Engineer: The target is a DUF4926 domain-containing protein from Candidatus Pacearchaeota: MNTKYKRHQKVKLLQAPDPEDVEYHTENLANEEAAQTTPIEAGMLGEINVILQNGTYHVKILDDKGQELAYAPFDEDSLEAAD

The starting design is a 94-residue minibinder: NLDEKKIKKMFRKALKNMGGVPESLIDTAVGNMMFATLFVVEEGLPEKELREDLYDVLLAIRRLFSTKKISESMFKKMMKPVVDEIVKQAMANQ

This is the structural model for those sequences.
Amino acid sequence: MNTKYKRHQKVKLLQAPDPEDVEYHTENLANEEAAQTTPIEAGMLGEINVILQNGTYHVKILDDKGQELAYAPFDEDSLEAAD
Amino acid sequence: NLDEKKIKKMFRKALKNMGGVPESLIDTAVGNMMFATLFVVEEGLPEKELREDLYDVLLAIRRLFSTKKISESMFKKMMKPVVDEIVKQAMANQ
């Protein structure tokens, strides 16, 4: 199977994702007061997790420490390699 | 190689048993689950890592097509027969 990006490949976001499609990595503890709501923007780094049949990629969007901040879908043209 | 027809039938049964995926989207969800499975298996991972990545990827795909959320533990329980079959076939080929 030939795809532009492979699972685990580091990418850079060229466009912000649709906010409705973003799933933030948050732990919902009983006493937690706030969810993380950092805007997801072009220039942020990500890692390919799922490759779909229509050429869409699910990307783990990474914070400055390389930990998953959010998860969102991107078209191929919304990404570039960041290796 | 994986027996894709068998695995797709198992995905369909698991998704119907879990509920939350509209009937009109079941075939597309199954197709994407099979498609993603092929990429994960292709990596040649050890059994433990293969299981972990399969559950993660399959849950992500189900959430895309589902009208309701499911806990990870319930998802893993319902999907276990399918994952076990995929792992069995993948390990036989390594």

How does it sit?

Analyst: All structures and binding outcomes here are computed, not measured. On the binder's second helix, N32, F35, L38 and F39 cover target M1, T3 and I51 through Q53, while V40 and E43 meet target R7. On its third helix, V57 and I61 lie against the target strand carrying V50, and D53 and R63 form salt bridges with target R7 and E23, respectively.

Engineer: Binder G31 just grazes target Q53. Would G31L make a stronger or weaker binder?

Analyst: Weaker, by prediction, with no reliable pose. Leucine may need room that glycine, which has no side chain, does not. We keep the starting design.

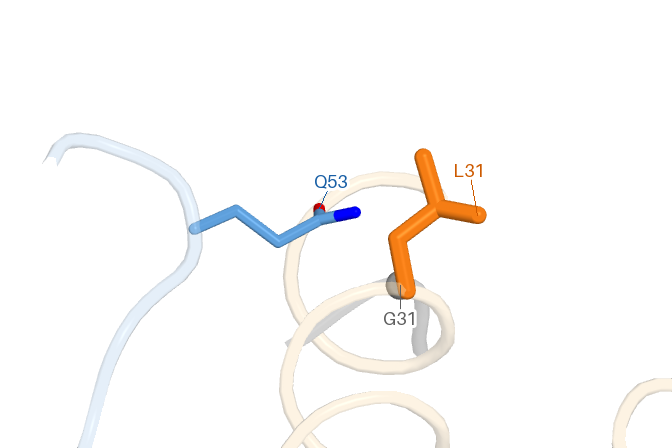
G31L beside target Q53, with the old side chain gray, the new one orange and target residues blue. Dashes in these pictures mark polar contacts in a single prediction; some don't hold up in repeat predictions, and the text doesn't count them.

Engineer: Binder L59 and R62 have no steady hold on the target. Which way, if any, would L59A+R62Y move binding?

Analyst: Upward, in the prediction, so this becomes the working design. Neither new residue engages the target, and binder I61 loses target L52. The contacts don't explain the gain, and neither mutation can be credited alone.

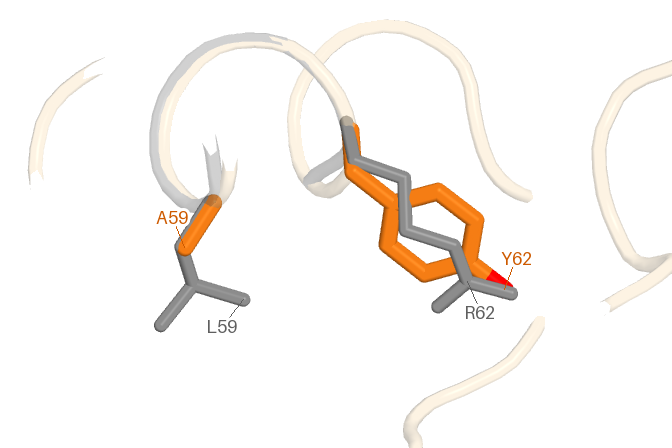
L59A+R62Y, with no target residue near enough to draw.

Engineer: Binder F35 rests against target M1, I51, L52 and Q53. Would F35L hurt binding?

Analyst: No, it's predicted to help, and we keep it. Leucine retains only M1 and Q53, and binder F39 loses target M1 and T3, but G31's backbone gains a hydrogen bond to Q53. A smaller hydrophobic side chain may let the helix settle better.

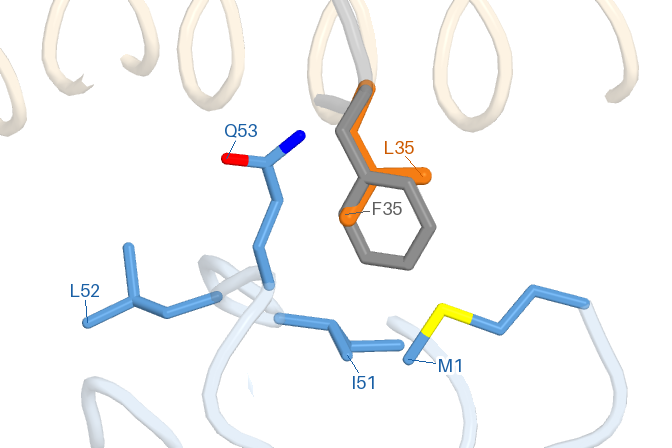
F35L with target M1, I51, L52 and Q53.

Engineer: Binder L64 touches target L52 and H58, while binder Q89 has no lasting contact. What does L64K+Q89E do to affinity?

Analyst: It raises predicted affinity, and both join the working design. K64 touches the same pair and E89 stays off the interface, so the contacts leave the cause open.

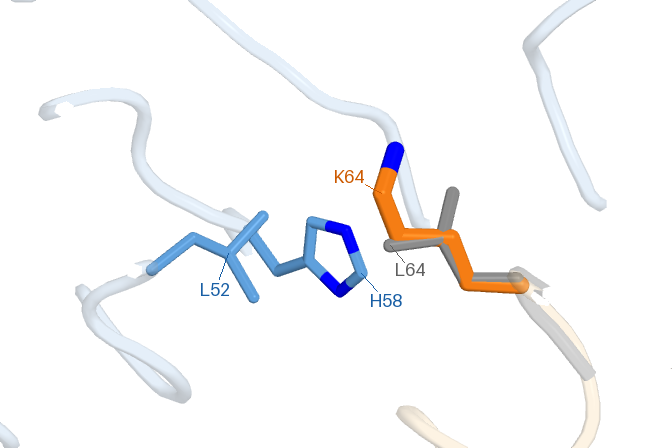
L64K with target L52 and H58.

Engineer: Binder N32 lies against target L52 and Q53 and hydrogen-bonds to Q53's backbone, which puts it beside G31's slight contact. What's the verdict on G31E+N32E?

Analyst: Very unfavorable: much weaker predicted binding. Those contacts survive, and binder F39 regains target M1 and T3. Two adjacent negative charges may be costly to shield from water here.

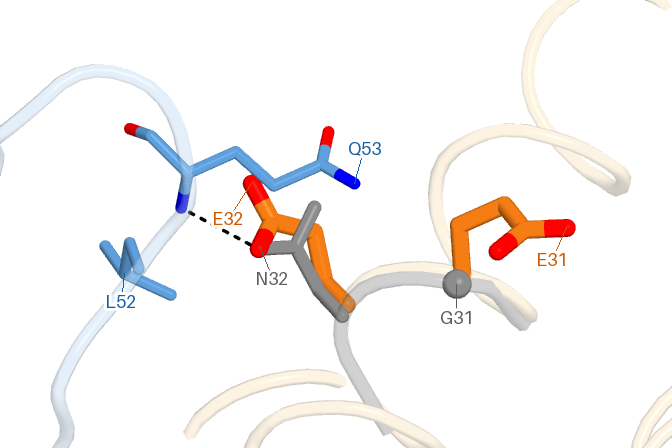
G31E+N32E with target L52 and Q53.

Engineer: And N32E alone, at that same contact with target L52 and Q53: stronger or weaker?

Analyst: Predicted weaker, though less so than the pair, suggesting G31E adds its own penalty. E32 keeps the contacts and hydrogen bond, so perhaps a neutral amide simply suits this uncharged spot better.

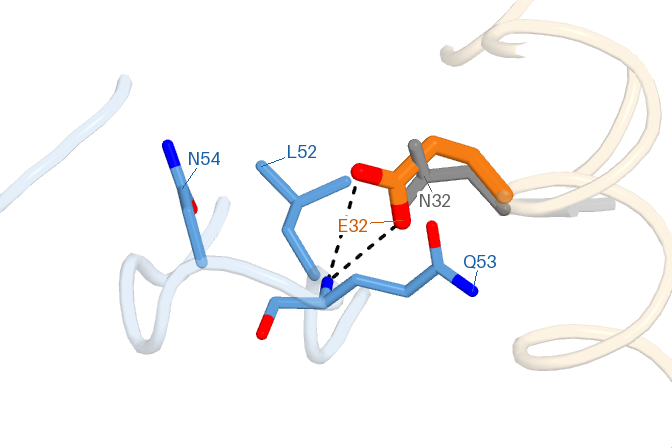
N32E with target L52, Q53 and N54.

Engineer: Binder E43 forms a salt bridge with target R7 and a hydrogen bond with H8, and G31 skims target Q53. Where would G31Y+E43T move binding?

Analyst: Sharply downward, by prediction, without a trustworthy pose. Threonine lacks glutamate's charge and reach, and tyrosine may crowd Q53. Either could be responsible.

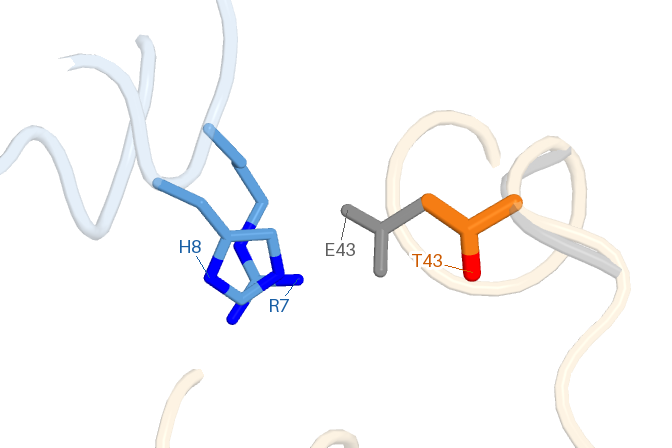
E43T, laid onto the earlier design's pose, with target R7 and H8.

Engineer: Binder V40 leans on target R7, and binder V57 on target V50. Would V40F+V57I hurt?

Analyst: Yes, it's predicted to hurt badly, and the placement becomes uncertain. Both mutations add bulk, so at least one site may already be full.

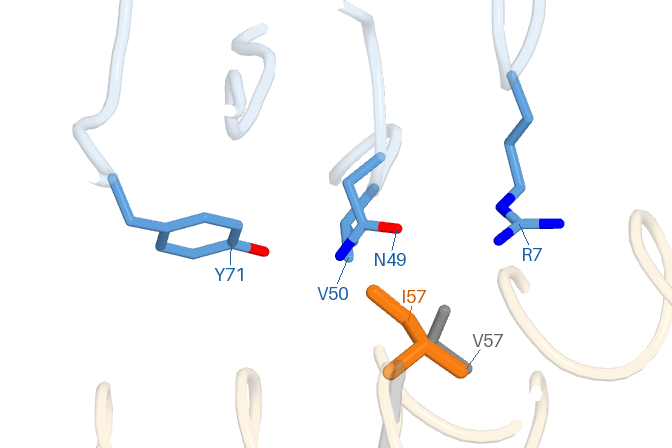
V57I, laid onto the earlier design's pose, with target R7, N49, V50 and Y71.

Engineer: Back at binder G31, next to target Q53, what does G31N do to affinity?

Analyst: It reduces predicted affinity. Asparagine also only brushes Q53. With leucine losing too, the trouble seems to be having a side chain at all, polar or oily.

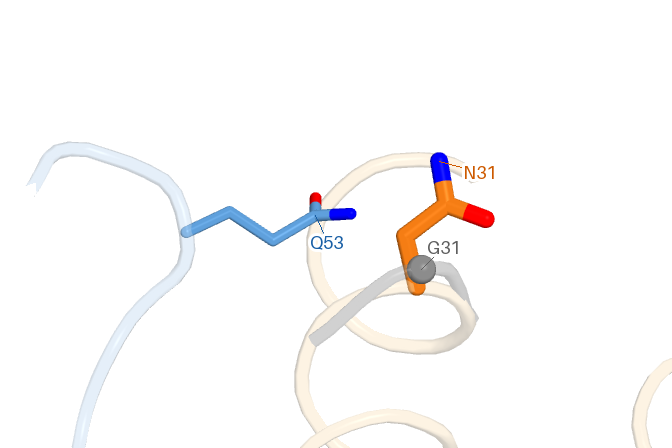
G31N beside target Q53.

Engineer: Binder K64 sits against target L52 and H58. What's the verdict on K64G?

Analyst: Favorable: stronger predicted binding, and it enters the working design. Glycine has no steady target contact, so that packing appears dispensable. Removing the side chain might relieve crowding, though the contacts don't establish that.

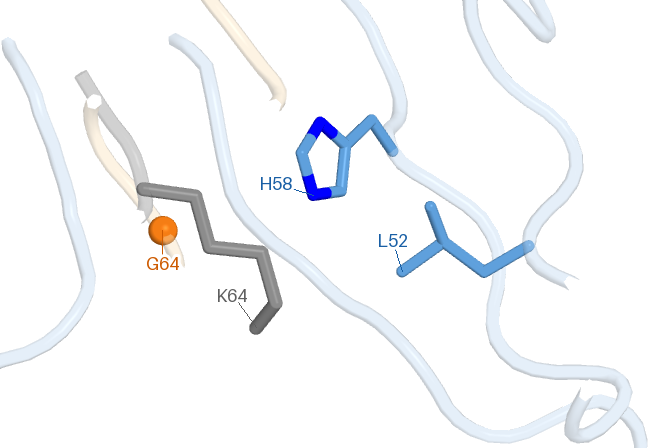
K64G with target L52 and H58.

Engineer: Would G31F, at the binder's glancing contact with target Q53, be stronger or weaker?

Analyst: Much weaker, as modelled. Yet the ring packs against Q53, and binder N32, F39 and D56 gain interactions with target Q53, M1 and K60, respectively. Accommodating it may shift the helix into a poorer fit overall.

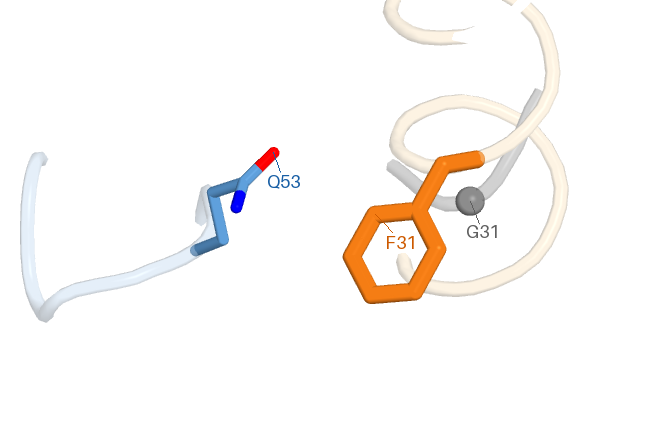
G31F beside target Q53.

Engineer: Binder L35 touches target M1 and Q53, while binder A59 has no regular partner. Which way would L35F+A59R move binding?

Analyst: Downward, by prediction. Phenylalanine recovers target I51 and L52, and binder L38 and F39 gain contacts, but binder R63 loses its packing on target E23. This fits the earlier preference for leucine, although R59, still off the interface, may contribute.

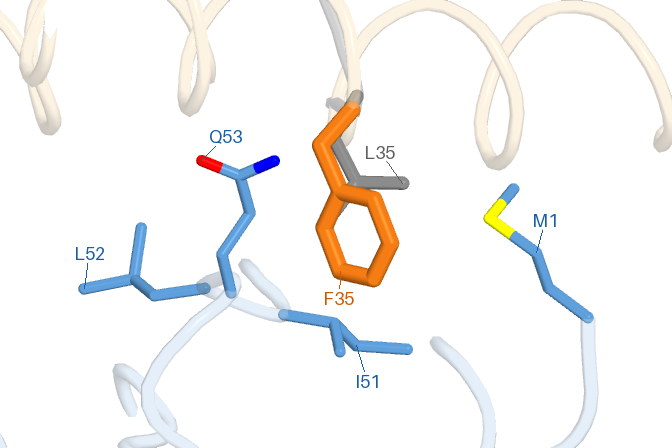
L35F with target M1, I51, L52 and Q53.

Engineer: Binder R63 lies along target E23 and forms a salt bridge with it, while G31 grazes target Q53. Would G31P+R63F hurt?

Analyst: Yes, the predicted loss is large. F63 lets go of the target, and P31 still barely reaches Q53. Binder D56 pairs with target K60, but the lost E23 bridge, a proline-distorted helix or both probably outweigh that.

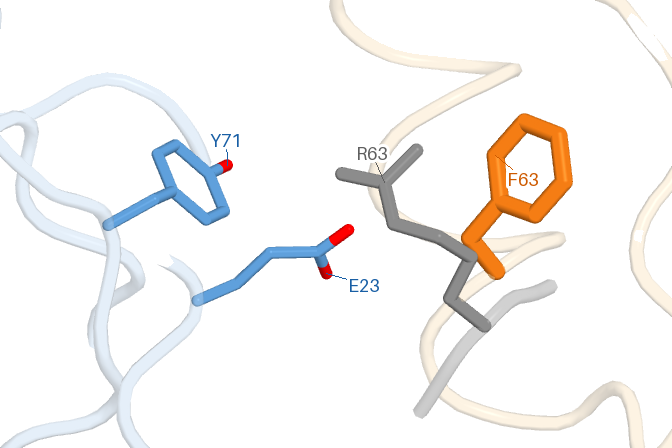
R63F with target E23 and Y71.

Engineer: Binder I61 packs against target V50, and R63 pairs with target E23. What does I61E+R63I do to affinity?

Analyst: It greatly reduces predicted affinity, leaving no dependable pose. Putting a charge at a hydrophobic contact and removing one from a salt bridge could each be costly.

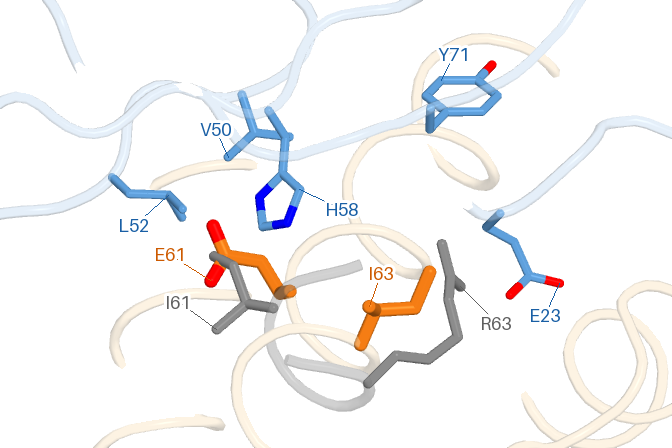
I61E+R63I with target E23, V50, L52, H58 and Y71.

Engineer: What's the verdict on I61P, at that same contact with target V50?

Analyst: Very unfavorable in the prediction. P61 loses V50, and binder R63 no longer packs on target E23. Proline lacks the backbone hydrogen a helix needs, so it probably disturbs its neighbors too.

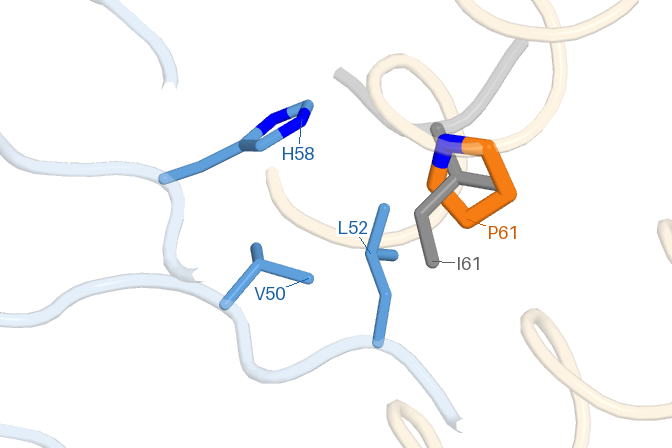
I61P with target V50, L52 and H58.

Engineer: Binder A60 touches target Y71, and I61 touches target V50. Is A60Q+I61V stronger or weaker?

Analyst: Predicted weaker. Q60 adds target V50 and binder L35 gains target L52, but V61 only skims V50 and L52. Valine may be too short, glutamine too large, or both.

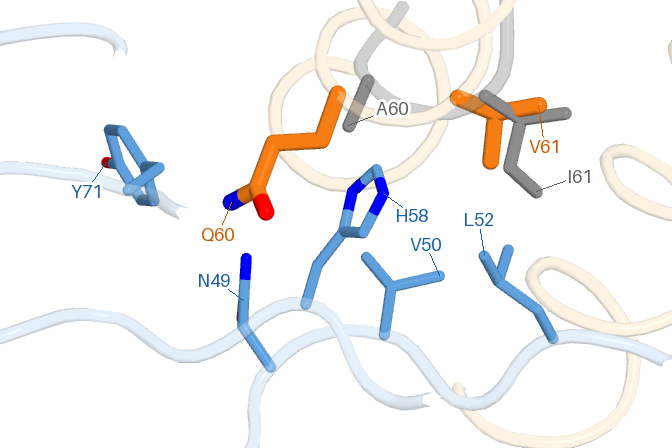
A60Q+I61V with target N49, V50, L52, H58 and Y71.

Engineer: Where would A60M move binding, given the alanine's contact with target Y71?

Analyst: Far downward, as computed. Methionine reaches target N49, V50, H58 and Y71, and binder D56 pairs with target K60, but binder R63 loses its packing on target E23. A long side chain may wedge the helix out of position, which would fit the glutamine result too.

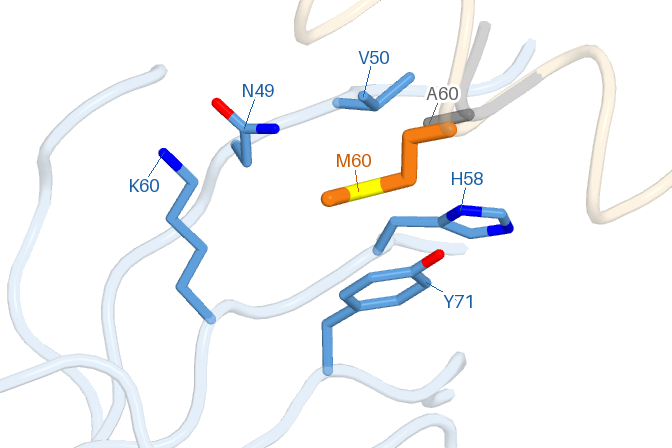
A60M with target N49, V50, H58, K60 and Y71.

Engineer: Binder D53 forms a salt bridge with target R7. Would D53N hurt?

Analyst: No, the prediction shows no real effect, and we keep D53. Asparagine hydrogen-bonds to R7 instead, so a polar partner seems sufficient, perhaps because binder E43 still supplies a negative charge.

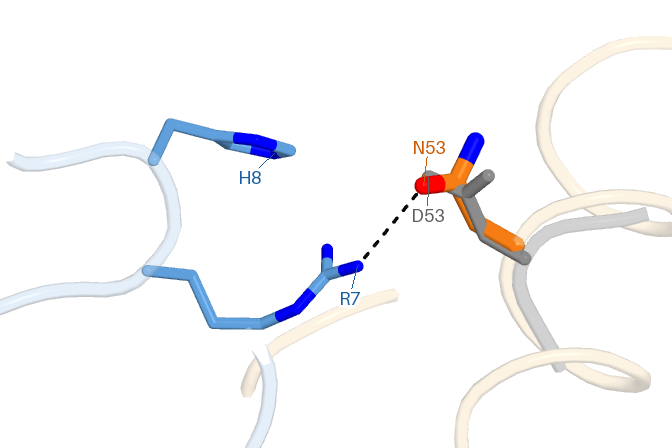
D53N with target R7 and H8.

Engineer: What does R63H do to affinity, at the binder's salt bridge with target E23?

Analyst: It reduces predicted affinity. Histidine makes no lasting contact, probably because it is shorter and mostly uncharged. This single mutation supports the value of arginine here.

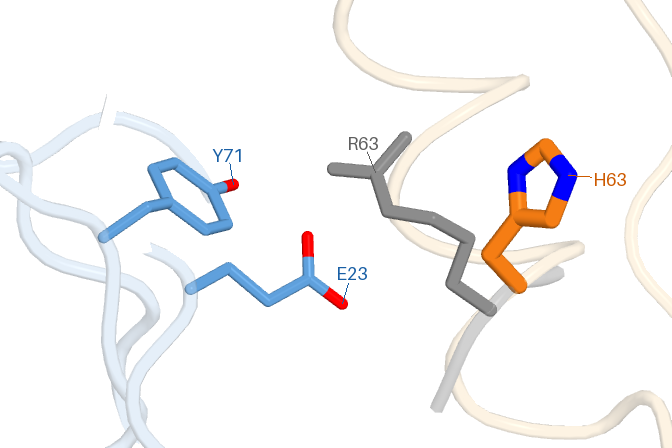
R63H with target E23 and Y71.

Engineer: Which design comes out best overall?

Analyst: The working design from the K64G round, carrying F35L+L59A+R62Y+L64G+Q89E relative to the start. It is predicted to bind far better, with a confidently modelled interface. Its sequence is: NLDEKKIKKMFRKALKNMGGVPESLIDTAVGNMMLATLFVVEEGLPEKELREDLYDVLAAIYRGFSTKKISESMFKKMMKPVVDEIVKEAMANQ

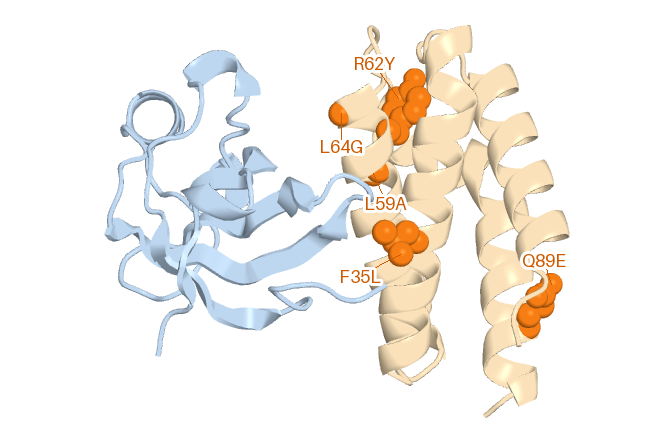
The whole final complex, with the target pale blue, the binder pale orange and side chains that differ from the start as orange spheres.

Engineer: So what does this target want from a binder?

Analyst: The predictions favor a compact hydrophobic core with polar partners around it. On the second helix, that means glycine at 31, neutral asparagine at 32 bonding to target Q53's backbone, and leucine over phenylalanine at 35, with F39 covering target I51. On the third, it means small alanine at 60 against target Y71, V57 and I61 against target V50, and glycine over lysine at 64.

Target R7 is served by binder V40, E43 and D53, where asparagine does about as well as aspartate. The evidence for V40, E43 and V57 comes only from paired mutations. Binder D56 hydrogen-bonds to target N49, and target E23 appears to want a long, positive side chain at binder position 63.

The predictions argue against side chains at 31, negative charge at 32, bulk at 60, and proline or probably charge at 61. Extra contacts alone are a poor guide: several variants gain them and are predicted to bind worse.